# A minibinder against the Trp74 and Asp69 surface of MsrB

The binder covered a surface built mostly from loops, in which a patch of aromatic and sulfur-containing side chains lay beside several aspartates and a stretch of exposed backbone. That surface belonged to MsrB, a peptide methionine sulfoxide reductase from Methylibium petroleiphilum.

Target sequence: MSSTDDKPRKVQKTEAEWRAQLDPMQFEVTRHGATERAFTGKYADHWQEGVYHCVGCNAPLFDSGTKFDAGCGWPSYFQPLRGEIIDRVVDRSHGMVRVEVRCQDCGAHLGHVFPDGPEPTGERYCINSASLGFEPRK

Starting sequence of the 89-residue minibinder: EILRVRRARYASQDPAQPIDETLQTLPVRRDPATGEILAARVITVYRAANDPDGRFRLGSNRPVRAWREGDRVMVLLGGQRLAARRADQ

The two are predicted to dock like this:
């Protein structure tokens, strides 16, 4: 089964349109599933209050109140703003079973969710900074 | 004085960069007269599973809020309140 995004989405653009909108790292991560290097993303060590949104379509994804310091080198959250804003896809690559997470609205690759997270959810959404923008709260 | 906050084995999002273990420690500076915490930092180090030398590498180092609650040192780590312990525990 293909890991490419064939699902109808609320926001659909051509690859050329995404490339014109996104910088090269944002494009490679969100549209081609690349992973930024650990400890290099602009939100890996970012703790300001606000909302992290999809860099492609601006959908709100994570509140800063769910961000925690996993020490893993990527922004980590224990809960999305709403469950339905995250599309979860089984990822069997590299001899592993992981759960890829994508923006439900535009299909952008965000990262993965793991069951090794903290209370209250036990989940860890491990997200690429390149998939996110940030809107500060007052 | 160096305290320990957390030792963890989180799955790496990038299989080309497997992380075997992370360790988060809390260097603190205290007022010698009062024992109050004047400054604190959290240092994150990690060990890659595919590193042939098995060395811990610096991941991050940042100032954090820490304070005393009785005999305990508390730290605010990304919105979580955690109790720190002596590094040898």
């Amino acid at each position: 089964m293909s890991s490419t995004d064939d699902k109808p989405r609320k926001v659909q653009k051509t690859e050329a349109e995404w490339r014109a909108q996104l910088d090269p790292m944002q494009f490679e991560v969100t549209r081609h599933g690349a992973t930024e290097r650990a400890f290099t993303g602009k939100y890996a060590d970012h703790w300001q209050e606000g909302v992290y949104h999809c860099v492609g379509c601006n959908a709100p994804l994570f509140d800063s109140g769910t961000k925690f310091d996993a020490g893993c080198g990527w922004p980590s959250y224990f809960q999305p703003l709403r469950g339905e804003i995250i599309d979860r896809v089984v990822d069997r690559s590299h001899g592993m079973v992981r759960v890829e997470v994508r923006c439900q609205d535009c299909g952008a690759h965000l990262g993965h969710v793991f069951p090794d997270g903290p209370e209250p959810t036990g989940e860890r959404y491990c997200i690429n900074s390149a998939s996110l923008g940030f809107e500060p709260r007052k | 004085e160096i305290l320990r906050v957390r030792r963890a084995r989180y799955a790496s999002q990038d299989p080309a960069q497997p992380i075997d273990e992370t360790l988060q420690t809390l260097p603190v500076r205290r007022d010698p007269a009062t024992g109050e915490i004047l400054a604190a930092r959290v240092i994150t180090v990690y060990r890659a599973a595919n590193d042939p030398d098995g060395r811990f590498r610096l991941g991050s180092n940042r100032p954090v809020r820490a304070w005393r609650e009785g005999d305990r040192v508390m730290v605010l780590l990304g919105g979580q309140r955690l109790a720190a312990r002596r590094a040898d525990q």

Every structure here was predicted, and every binding outcome was inferred from those models rather than measured.

In the starting model, the binder's loop from Tyr10 to Ile19 lay across the target's Trp74, Phe114 and their neighbours. The binder's strands covered the target's Phe39 and the segment around Asp69. Each variant was made from the best design so far, called the reference, and compared with it.

## The strands facing the target's Phe39 and Gly71

The Tyr46→Val variant looked like a far better binder than the starting design in the predictions. Both side chains, on the binder's third strand, rested against the target's Phe39, so the contact changes lay elsewhere. The binder's Tyr10 reached the target's Cys72, and its Gln17 gained contact with the target's Arg37 and a hydrogen bond to the Glu36 backbone, although its Gln13 lost a bond to the target's Cys126 backbone. Valine suits a strand, and its smaller size may have let the loop settle better. This variant became the reference.

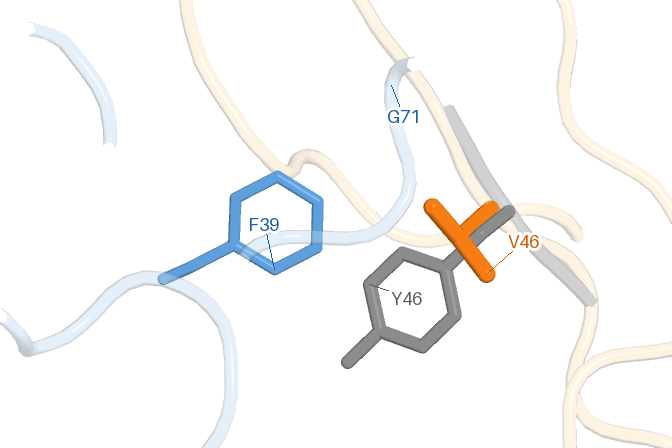
Tyr46→Val beside the target's Phe39 and Gly71, with the old side chain in gray, the new one in orange and target residues in blue. In every panel, a dashed line is a polar contact in that particular model; the text follows the consensus of the predictions, so the two can differ.

As a variant of the reference, Thr22→Ser was predicted to be a slightly weaker binder. On the second strand, threonine had only grazed the target's Ala70, Gly71 and Cys72. Serine made a hydrogen bond to the Gly71 backbone, but the binder's Ile19 and Gln80 came away from the target's Cys72 and Phe68, respectively. The new bond apparently did not quite repay the lost packing, and threonine stayed.

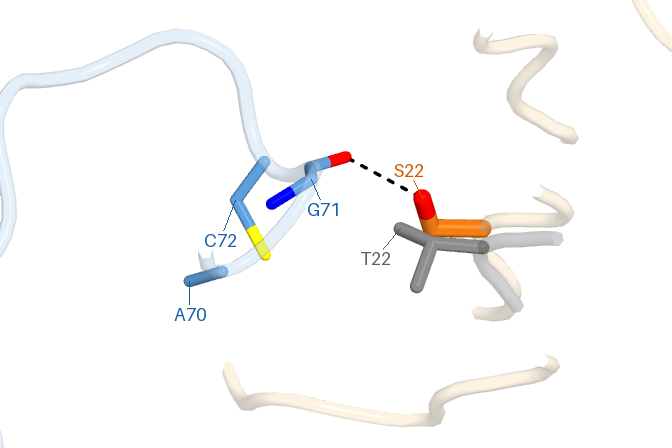
Thr22→Ser with the target's Ala70, Gly71 and Cys72.

## The loop over the aromatic patch and its adjoining strand

For Ser12→Leu, the computed binding call was essentially unchanged. Serine had brushed the target's Trp74 and Phe114, and leucine made equally faint contact with Arg98 and Phe114. Elsewhere, gains and losses seemed to cancel: the target's Cys72, for instance, exchanged the binder's Ile19 for Thr22. The larger hydrophobic side chain evidently found no pocket to fill, and it was not kept.

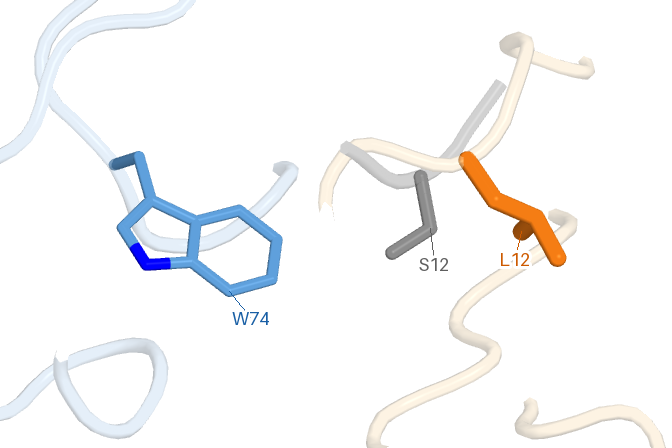
Ser12→Leu near the target's Trp74.

Tyr10→Asp was predicted to destabilize the complex. The tyrosine had lain against the target's Ala70, Cys72, Asp116 and Arg124, whereas aspartate held no lasting contact. Next door, the binder's Ala11 lost its contact with the target's Phe114 and its backbone hydrogen bond to Asp116. Aspartate was probably too short to span this site, and its charge may have been unwelcome near Asp116.

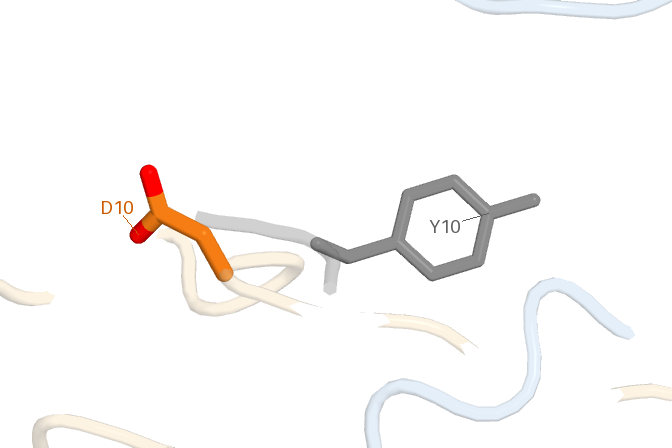
Tyr10→Asp, with the old binder laid onto the new pose and no target residue close enough to be drawn.

Modelled engagement of the target by the Asp14→Ser variant waned. Aspartate had touched both Thr35 and Trp74 of the target, and serine kept only Trp74. The binder's Gln17 also lost its contact with Trp74 and its hydrogen bond to the target's Glu36 backbone. Other contacts formed, but the result suggested that Asp14 helped to hold this part of the loop in place.

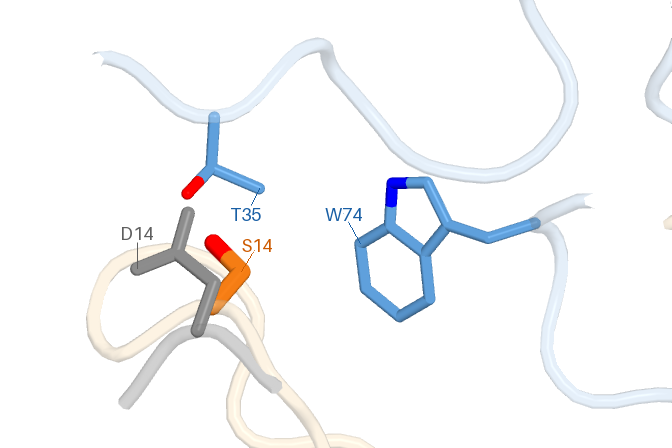
Asp14→Ser with the target's Thr35 and Trp74.

The Pro15→Gln variant looked like a far worse binder in the models. In the reference, proline only skimmed the target's Arg98, while glutamine lay against His94 and Met96 and hydrogen-bonded to the His94 backbone. However, the binder's Gln13 lost its packing against the target's His112 and Phe114, and its Tyr10 left the target's Cys72. Proline restricts the backbone, and that restraint probably mattered more than the contacts glutamine added.

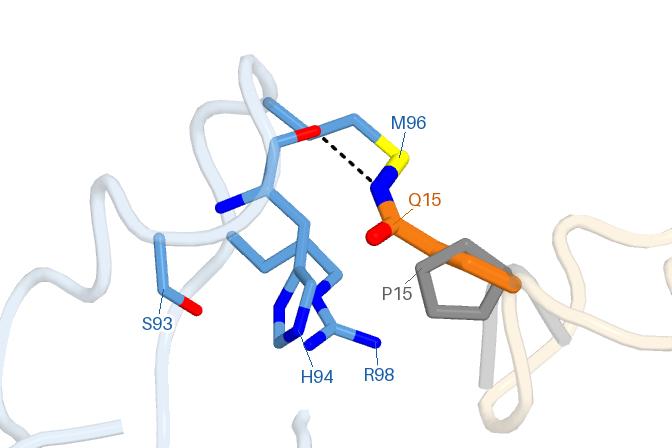
Pro15→Gln with the target's Ser93, His94, Met96 and Arg98.

Set against the reference, Thr22→Phe was a far weaker predicted binder. The ring pressed against the target's Ala70 and Gly71, which threonine had scarcely reached. Meanwhile the binder's Tyr10, Gln17 and Thr44 lost their contacts with the target's Cys72, Glu36 and Phe39, respectively. A bulky group on this strand may have propped the surfaces apart. Taken with the serine result, this suggested that threonine was about the size the site could use.

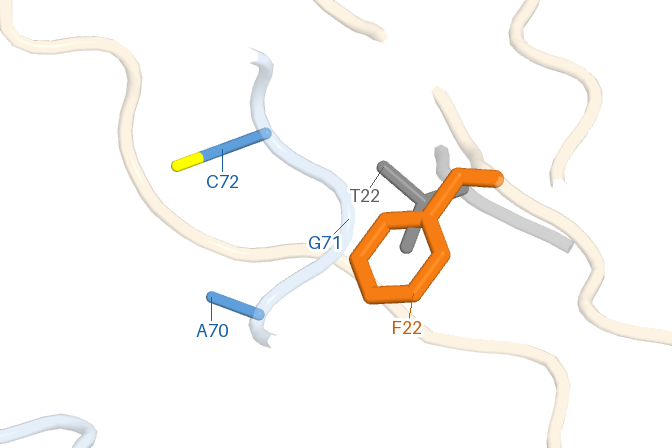
Thr22→Phe with the target's Ala70, Gly71 and Cys72.

The computed call for Gln13→Glu was about level with the reference. Glutamine had sat among the target's Thr35, Trp74, His112, Phe114 and Cys126, with a hydrogen bond to His112. Glutamate kept that bond, added one to the His112 backbone and bonded through its own backbone to the target's Arg98. It gained contact with Gly111 but gave up Thr35 and Phe114. The site seemed to tolerate a charge on a side chain of the same shape, without rewarding it, and glutamine stayed.

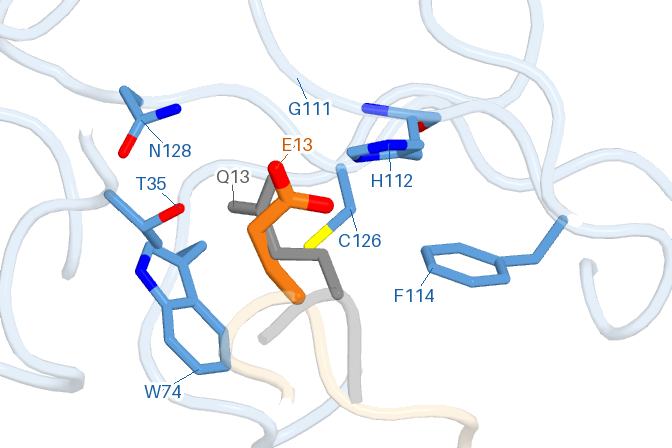
Gln13→Glu among the target's Thr35, Trp74, Gly111, His112, Phe114, Cys126 and Asn128.

Gln13→Tyr was computed to destabilize the complex severely. Tyrosine retained glutamine's packing partners, added the target's Gly111 and Asn128, and hydrogen-bonded to Asn128 in place of His112. Its backbone also bonded to the target's Arg98, while the binder's Ile19 left the target's Cys72. These contacts did not explain so large a drop, though the ring may have been too big to fit without strain.

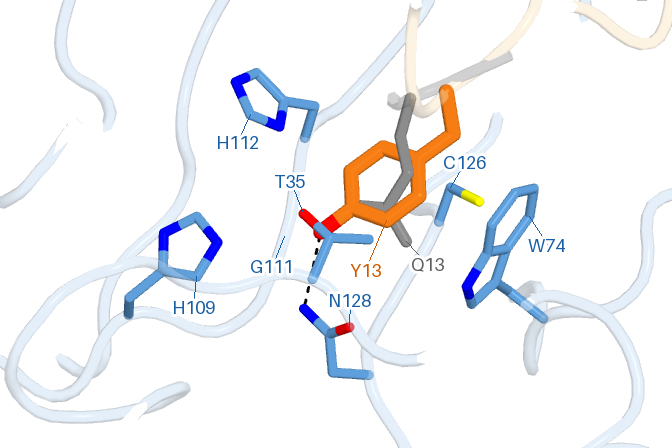
Gln13→Tyr among the target's Thr35, Trp74, His109, Gly111, His112, Cys126 and Asn128.

Predicted engagement by the Tyr10→Met variant persisted much as before. Methionine preserved tyrosine's contacts with the target's Ala70, Cys72 and Arg124, though not with Asp116. Considered alongside aspartate, this implied that position 10 needed reach and some packing surface, but not necessarily an aromatic ring. The reference stayed as it was.

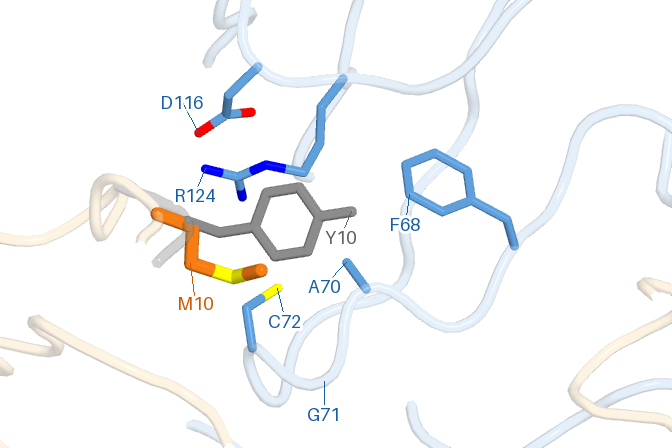
Tyr10→Met with the target's Phe68, Ala70, Gly71, Cys72, Asp116 and Arg124.

The Tyr10→Trp/Gln24→Asn variant looked, by prediction, like a far worse binder. Tryptophan kept tyrosine's partners and added contact with the target's Phe68 and a hydrogen bond to the Ala70 backbone. On the second strand, the shorter asparagine lost glutamine's hydrogen bond to the target's Asp69, and the binder's Thr44 lifted off the target's Phe39 and Gly71. The larger ring, the lost bond or both could have been responsible, since neither substitution was tried alone.

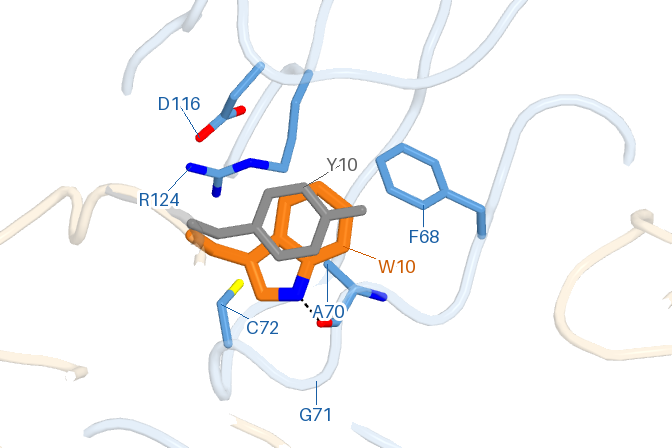
Tyr10→Trp with the target's Phe68, Ala70, Gly71, Cys72, Asp116 and Arg124.

As a variant of the reference, Gln13→Pro was a slightly stronger predicted binder. Proline gave up glutamine's hydrogen bond to the target's His112 but stayed against Trp74, Phe114 and Cys126, and its backbone bonded to Arg98. Glutamate and tyrosine had made that backbone bond too, so it could not explain the gain alone. More likely, a compact nonpolar ring suited the aromatic patch while stiffening the loop. Pro13 was carried forward with Val46.

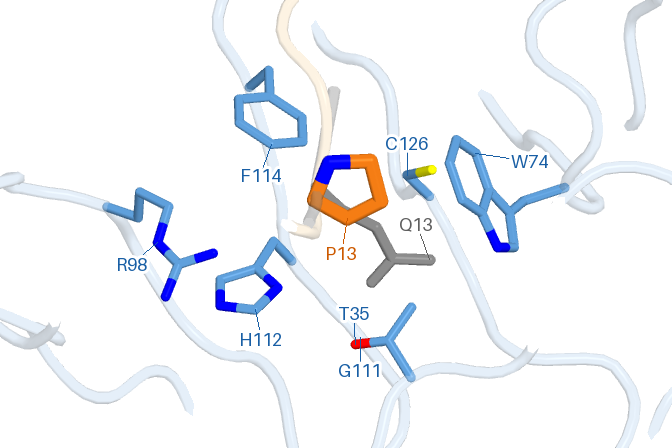
Gln13→Pro among the target's Thr35, Trp74, Arg98, Gly111, His112, Phe114 and Cys126.

For Asp14→Gly/Pro15→Asp, predicted binding was greatly weakened relative to this new reference. Glycine made only glancing contacts where Asp14 had leaned on the target's Thr35. Asp15 hydrogen-bonded to the target's His94, replacing the packing that proline made in this reference against His94 and Met96. Despite new hydrogen bonds along the loop, the binder's Ala11 and Gln17 lost theirs to the target's Asp116 and Glu36. Both substitutions could have loosened the backbone, and their effects could not be separated.

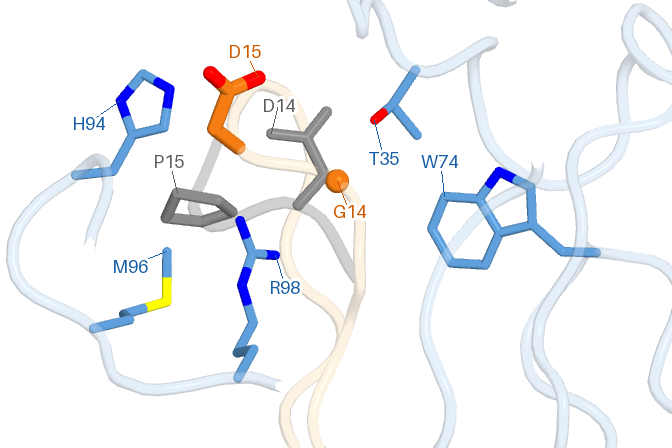
Asp14→Gly/Pro15→Asp with the target's Thr35, Trp74, His94, Met96 and Arg98.

## The edge around the target's Lys67 and Asp69

Gly79→Gln destabilized the modelled complex. Glycine, in a loop near the binder's C-terminus, had shared a backbone-to-backbone hydrogen bond with the target's Lys67. Glutamine instead bonded to the target's Ser64 and the Gly65 backbone, and the binder's Gln80 lost contact with the target's Pro118. Glycine can adopt backbone angles that other residues find costly, which may have mattered in this turn.

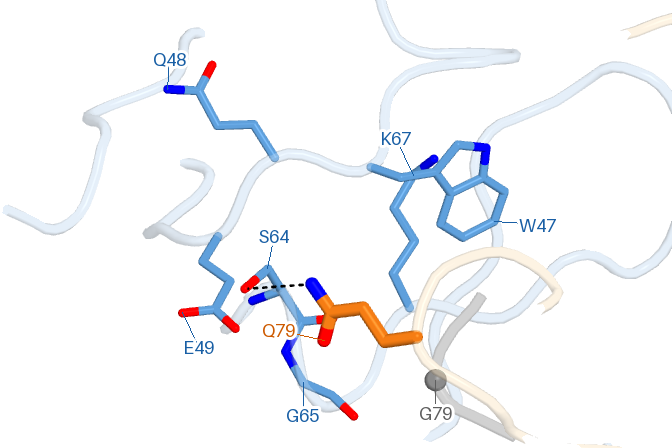
Gly79→Gln with the target's Trp47, Gln48, Glu49, Ser64, Gly65 and Lys67.

Engagement by the Gln24→Arg variant was predicted to fall sharply. Where glutamine had hydrogen-bonded to the target's Asp69, arginine formed a salt bridge with it and a bond to its backbone. But the binder's Arg6 and Leu77 lost their own contacts with Asp69, and its Thr44 left the target's Phe39. Asp69 already had a charged partner in the binder's Arg62, so another long cation probably crowded an occupied site.

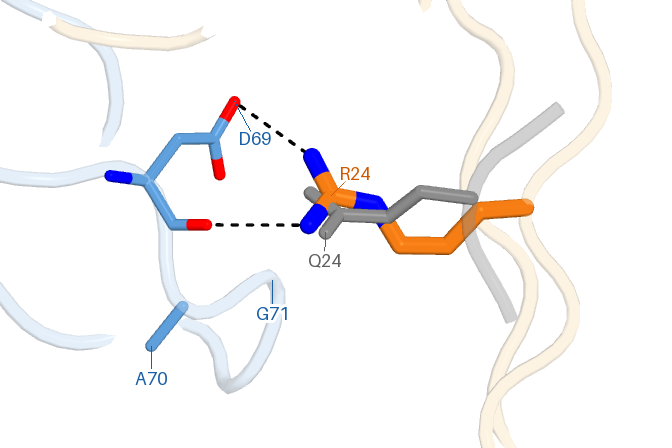
Gln24→Arg with the target's Asp69, Ala70 and Gly71.

## The loop beside the target's Asp116 and Arg124

The Tyr10→Arg/Ala11→Tyr variant looked like a slightly better binder in the predictions. Arginine kept the old tyrosine's packing against the target's Ala70 and Cys72 and added hydrogen bonds to the Ala70 and Asp116 backbones, although it lay near the like charge of Arg124. Tyr11 preserved alanine's backbone bonds to Asp116 and Arg124 and extended its packing from the target's Phe114 to Pro115 and Asp116. The binder's Ile19 and Thr22 also gained contacts, while its Gly79 lost the bond to the target's Lys67. This comparison alone could not apportion the credit, and both substitutions entered the reference.

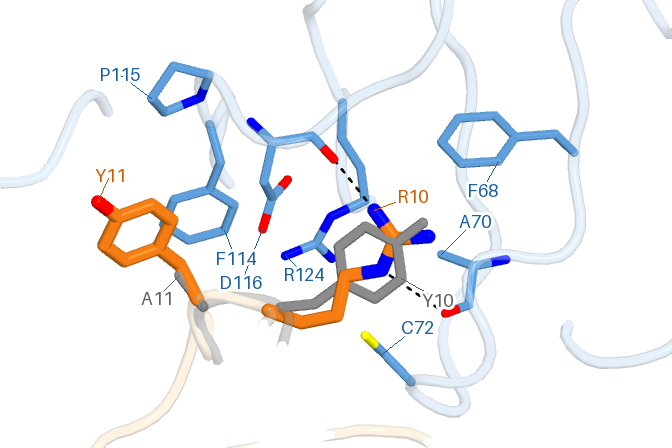
Tyr10→Arg/Ala11→Tyr with the target's Phe68, Ala70, Cys72, Phe114, Pro115, Asp116 and Arg124.

As a variant of that reference, Arg10→Tyr was predicted to bind more weakly. Tyrosine recovered its packing against the target's Asp116 and Arg124 but lacked arginine's hydrogen bonds to the backbone. The binder's Ile19 left the target's Trp74, and its Thr22 left Gly71 and Cys72. Because Tyr11 remained, this isolated a benefit of arginine in that setting, where its hydrogen bonds plausibly outweighed the nearby positive charge. Arg10 was retained.

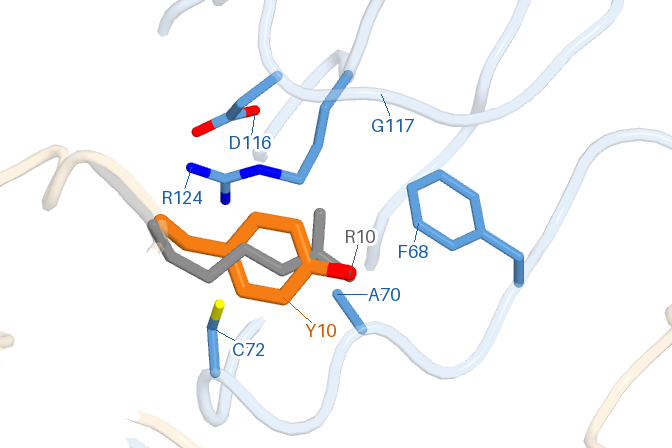
Arg10→Tyr with the target's Phe68, Ala70, Cys72, Asp116, Gly117 and Arg124.

## The interface as a whole

The best design overall carried Tyr10→Arg/Ala11→Tyr/Gln13→Pro/Tyr46→Val. It was predicted to bind far better than the starting design, and its interface was modelled with confidence.

Final sequence: EILRVRRARRYSPDPAQPIDETLQTLPVRRDPATGEILAARVITVVRAANDPDGRFRLGSNRPVRAWREGDRVMVLLGGQRLAARRADQ

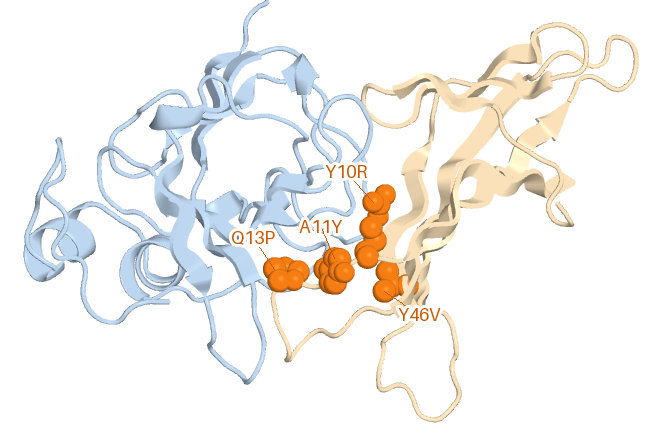
The whole final complex, with the target in pale blue, the binder in pale orange and the side chains that differ from the start as orange spheres.

The predictions favored a well-restrained binder loop across the target's aromatic patch. Position 10 called for a long side chain reaching the target's Ala70 and Cys72, with arginine preferred to tyrosine alongside Tyr11. Position 11 supplied backbone hydrogen bonds to the target's Asp116 and Arg124, whether alanine or tyrosine. Proline had a slight edge at position 13, against the target's Trp74, Phe114 and Cys126, and the binder's Asp14 and Pro15 were best left in place.

On the strands, the models favored modest side chains: valine at 46 against the target's Phe39, which gave the only large gain, threonine at 22 over Gly71, and glutamine at 24, sharing the target's Asp69 with the binder's Arg6, Arg62 and Leu77. They also preferred glycine to glutamine in the turn at 79. They disfavored aromatic bulk at 13 or 22, a short acid at 10 and an extra arginine at 24. New local contacts often failed to improve predicted binding when they came at the expense of contacts elsewhere on the interface.